A nanobody against a bacterial NIPSNAP domain

The target was a bacterial NIPSNAP domain-containing protein, possibly a single domain of it, and the binder was a 124-residue nanobody. Both chains are numbered sequentially, without an antibody numbering scheme.

Target sequence: MSIVELRQYTLRPGARETLIGLFEREFVVGQHAVGITVGGRFRDLDDPDRFVWLRAFPDMAHRRRALEAFYTGPVWRKYRDAANATMVDSDDVLLLRGPCFDAEPGTREVVATICRPSDAAAFDAYAARHLRSGHALHRTEHAANDYPLLPVRTGQDVRVWFGPAEPPPWPIQRLRLEPVTT

Starting nanobody: QVQLVESGGGLVQPGGSLRLSCAASGFTISDYAMGWFRQDPGKEREFVAALNWLGNITAYADSVKGRFTISRDNAKNTLYLQMNNPKPEDTAVYYCARGFGSIYNMRPEDVDYWGQGTQVTVSS

The site combined strands and loops of the target. It included an acidic stretch (D46, D47, D89, D91, D92), a loop running from P151 to Q156, and a patch formed by I114, R116 and P171 to Q173. Every structure and outcome here came from computational prediction, with nothing measured in an assay. Each mutant was made from, and compared with, the best design up to that point, called the template.

The first mutant combined D31Y in CDR1, N52F in CDR2 and Y104N in CDR3. D31 had hydrogen-bonded to target R153, T154 and Q156, while N52 only grazed target D89 and Y104 grazed D47 and D49. Predicted binding was far weaker, and the template was kept. The mutant could not be placed reliably. Losing the polar fit of D31 may have hurt, but the changes were not tested separately.

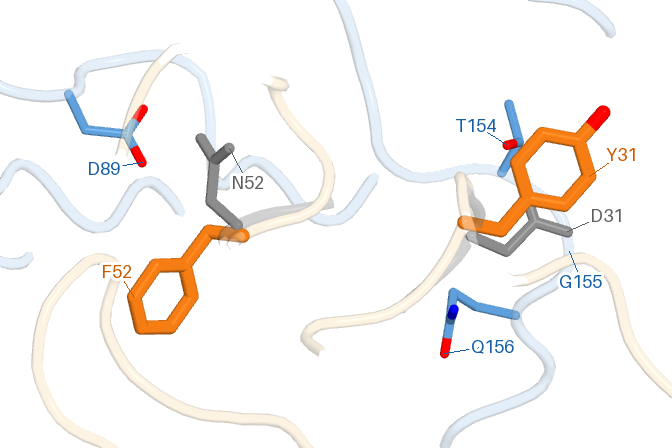
D31Y and N52F laid onto the template's pose near target D89 and T154 to Q156, with old side chains in gray, new ones in orange and target residues in blue. Dashes in these pictures mark polar contacts in a single prediction; only those that persist from model to model count as bonds in the text.

Y32N replaced a CDR1 tyrosine that lay against target R116. This mutant was predicted to bind better and became the template. N32 hydrogen-bonded to R116, and binder F100 shifted from packing on target L94 and R153 to packing on R116 and P171. The smaller side chain may have made room for CDR3 to settle around the arginine.

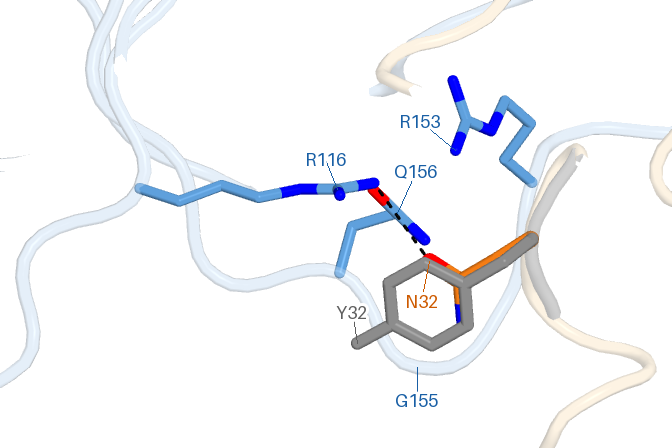
Y32N with target R116, R153, G155 and Q156.

G99H, Y104E and R107W were made together in CDR3. The backbone of G99 had hydrogen-bonded to target R116, Y104 had rested on T10 and V88, and R107 had brushed D46. The modelled interaction got much weaker, and the changes were dropped. No dependable pose emerged. A glutamate at 104 would have brought negative charge near target aspartates, though any of the three could have been responsible.

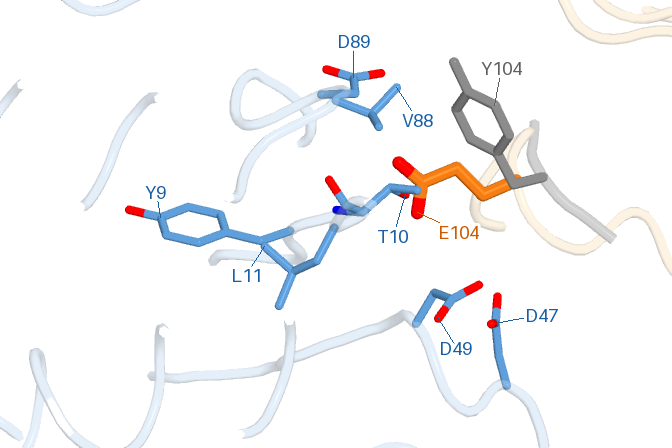
Y104E laid onto the template's pose, near target T10, D47, D49, V88 and D89.

Next came W53F, F100R and D110Y. W53 had packed on target P151 to R153 and hydrogen-bonded to the D91 backbone, F100 had packed on R116 and P171 to Q173, and D110 had no consistent contact. The mutant was predicted to bind far worse and was set aside. Its position on the target was uncertain. Phenylalanine lacks the hydrogen-bond donor of tryptophan, and an arginine at 100 might have been repelled by target R116 and R153.

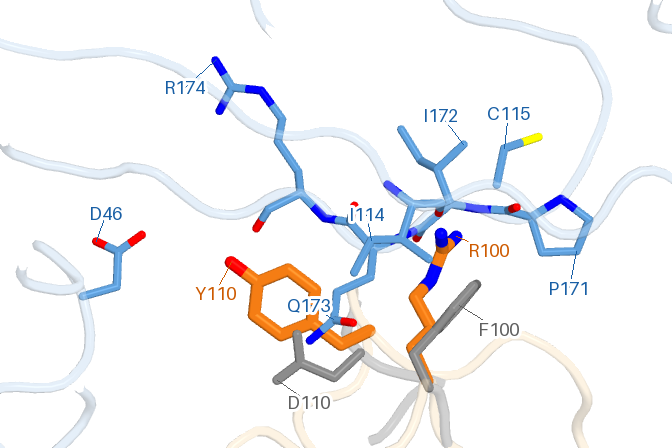
F100R and D110Y laid onto the template's pose, with target D46, I114, C115 and P171 to R174.

R98L, F100T and D112E altered three binder residues around target R116. R98 had held a like charge near it, F100 had packed on it, and D112 had formed a salt bridge with it. Predicted binding was again much weaker, so the template stood. The model found no convincing arrangement, and any benefit from removing the charge repulsion could not be separated from the other changes.

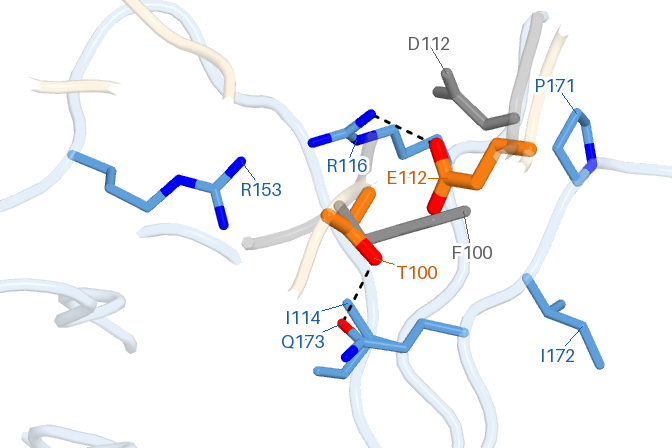
F100T and D112E with target I114, R116, R153 and P171 to Q173.

F100S alone removed the ring that lay on target R116 and P171 to Q173. It was predicted to bind far worse and was discarded. This single change left no reliable pose, suggesting that the patch needed a large nonpolar side chain. That loss might also have been enough to explain the two preceding mutants.

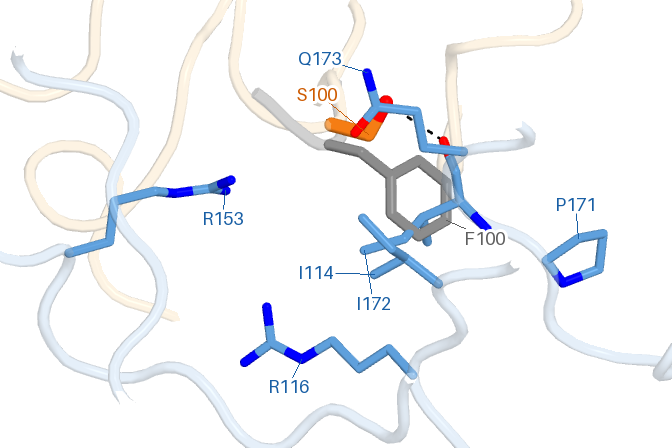
F100S with target I114, R116, R153 and P171 to Q173.

F100W was combined with S102N and N105R. F100 had covered that same patch, S102 had hydrogen-bonded to target R50, and N105 to target D47. The modelled interaction got stronger, and all three changes were carried forward. W100 kept the packing and extended it to target I114, R105 formed a salt bridge with D49, and N102 made only glancing contacts. Binder N32 lost its hydrogen bond to R116. The broader ring and the new charge pair were both plausible contributors.

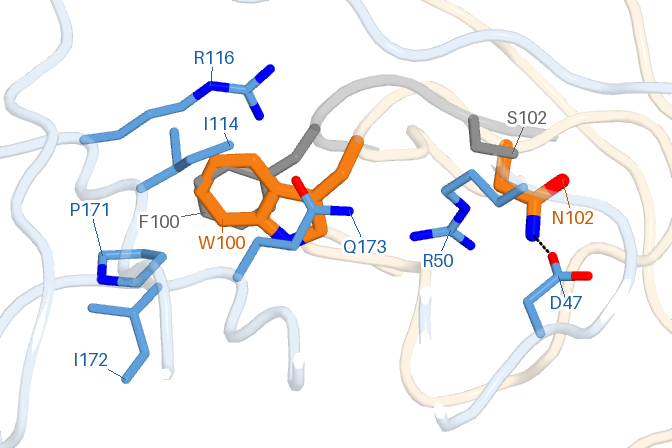
F100W and S102N with target D47, R50, I114, R116 and P171 to Q173.

G99Q, G101K and R105N followed. G99 had lightly touched target R116 and R153, G101 had lightly touched D92 and R153, and R105 had paired with D49. Predicted binding was far weaker, and none was kept. Q99 made no steady contact, K101 packed on target Q173, and N105 hydrogen-bonded to D47. Replacing two glycines may have disturbed the shape of CDR3, though the salt bridge was lost as well.

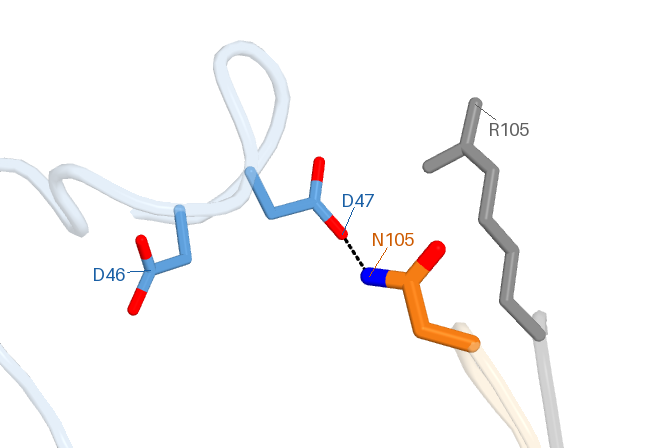
R105N with target D46 and D47, the template laid onto the mutant's pose.

G99T changed only the glycine that skimmed target R116 and R153. The mutant was predicted to bind worse, and glycine stayed. T99 found no lasting contact, while binder N32 regained its hydrogen bond to R116. The contacts did not explain the decline.

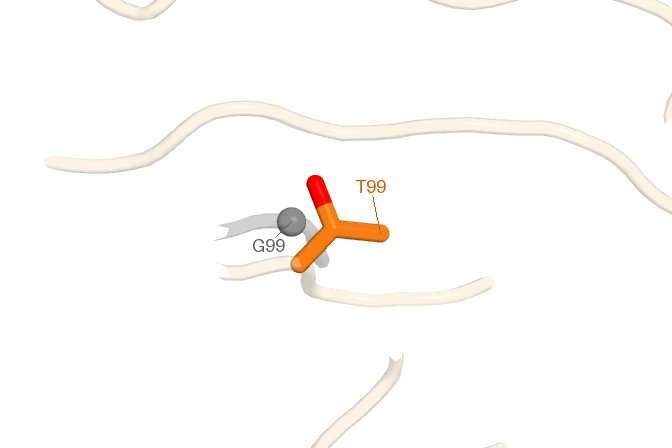
G99T, with no target residue close enough to be drawn.

G99E put a negative charge at the same position, near the two target arginines. The modelled interaction got much weaker, leaving the template unchanged. E99 only brushed those arginines and formed no salt bridge, although N32 again bonded to R116. Since every mutant replacing G99 lost ground, the loop probably needed the small size or backbone freedom of glycine.

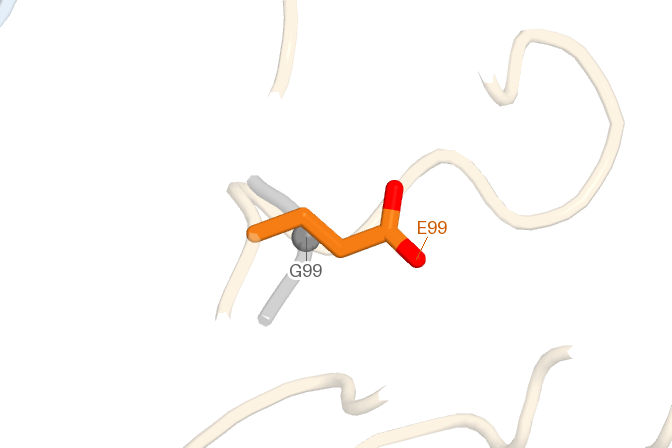
G99E, with no target residue near enough to appear.

W53Q replaced the CDR2 tryptophan that lay on target P151 to R153 and bonded to the D91 backbone. Predicted binding was far weaker, and W53 was retained. Q53 hydrogen-bonded to target T154 instead, and binder N52 lost a hydrogen bond to D89. The new polar contacts apparently could not replace a broad ring against this loop.

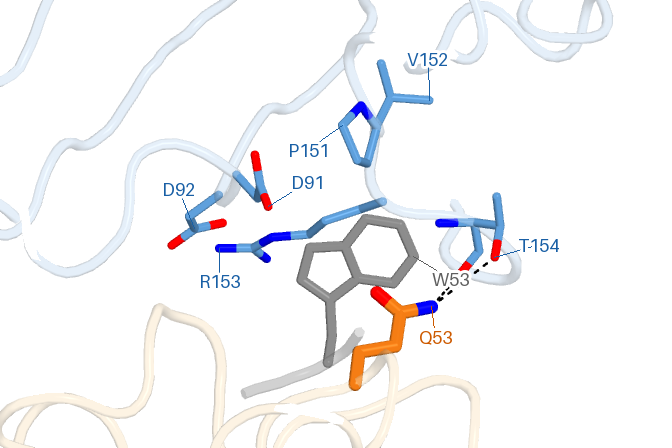
W53Q with target D91, D92 and P151 to T154.

W100M changed the residue covering target I114, R116 and P171 to Q173. It was predicted to bind worse and was not adopted. M100 touched the same residues and kept the backbone hydrogen bond to R153. A flexible, narrower side chain probably filled the patch less well than a rigid ring.

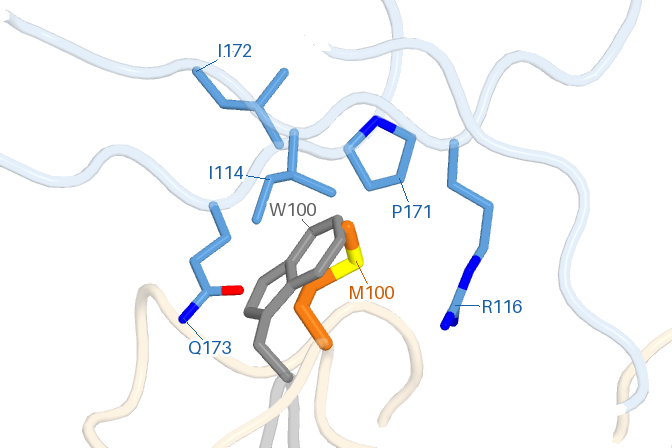
W100M with target I114, R116 and P171 to Q173.

I57K replaced a CDR2 isoleucine that packed on target V88 and D89. Predicted binding was stronger, and this became the template. K57 hydrogen-bonded to the V88 backbone. Elsewhere, binder N32 and G99 bonded to R116 and W100 reached target C115, while R105 lost its salt bridge with D49. A positive hydrogen-bond donor likely suited this acidic edge of the site.

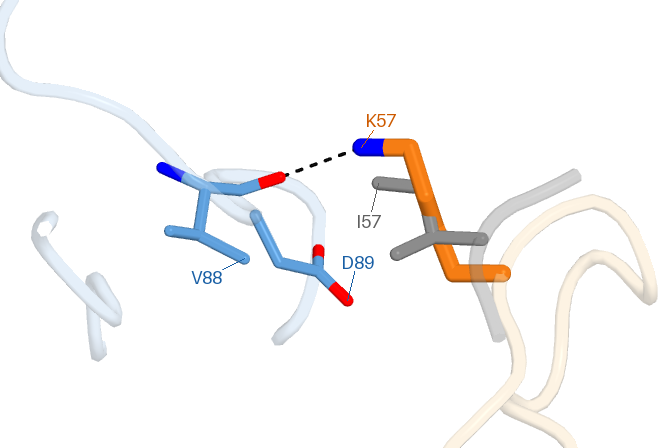
I57K with target V88 and D89.

N32D put a charge on the residue that hydrogen-bonded to target R116. Predicted binding was about the same, so N32 stayed. D32 formed salt bridges with target R116 and R153 and a hydrogen bond to Q156. The cost of stripping water from the charged groups may have offset these gains.

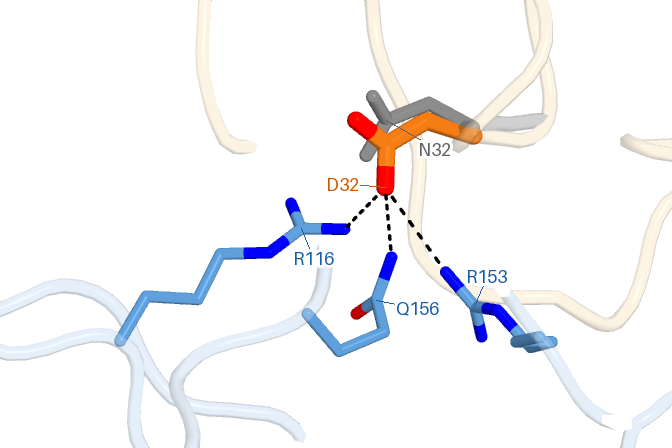
N32D with target R116, R153 and Q156.

N102S restored the original serine where the template's asparagine now hydrogen-bonded to target D47 and packed on R50. The modelled interaction got weaker, and N102 was kept. S102 barely reached the target. Binder R105 traded its packing on D47 and its bond to the D46 backbone for salt bridges with D47 and D49, and G99 lost its bond to R116. The longer asparagine probably helped seat the loop.

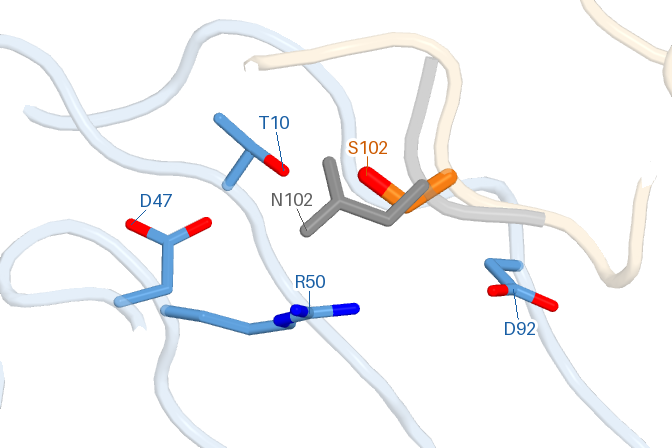
N102S with target T10, D47, R50 and D92.

The best design overall carried Y32N, I57K, F100W, S102N and N105R. It was predicted to bind far better than the starting nanobody, with a confidently modelled interface.

Final nanobody: QVQLVESGGGLVQPGGSLRLSCAASGFTISDNAMGWFRQDPGKEREFVAALNWLGNKTAYADSVKGRFTISRDNAKNTLYLQMNNPKPEDTAVYYCARGWGNIYRMRPEDVDYWGQGTQVTVSS

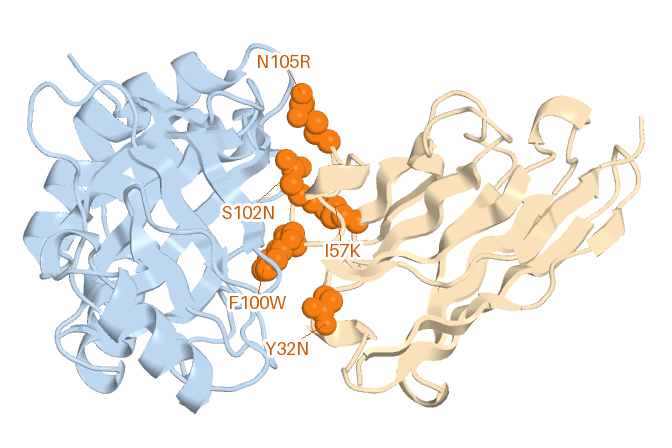
The whole final complex, with the target in pale blue, the binder in pale orange and the side chains that differ from the start as orange spheres.

The predictions favored large aromatic side chains at two binder positions: W53 against target P151 to R153, and W100 against I114, R116 and P171 to Q173. Around target R116 they favored a small polar residue at 32, either asparagine or aspartate, and glycine at 99. Along the acidic stretch they favored hydrogen-bond donors, namely K57 and N102. R105 sat there too, but was never changed alone. Binder D31, N52, L54, Y104 and D112 also contributed contacts, with their individual worth untested. The changes to avoid were shrinking the rings at 53 or 100, adding a side chain at 99 and shortening N102 to serine. Extra salt bridges did not by themselves make predicted binding stronger.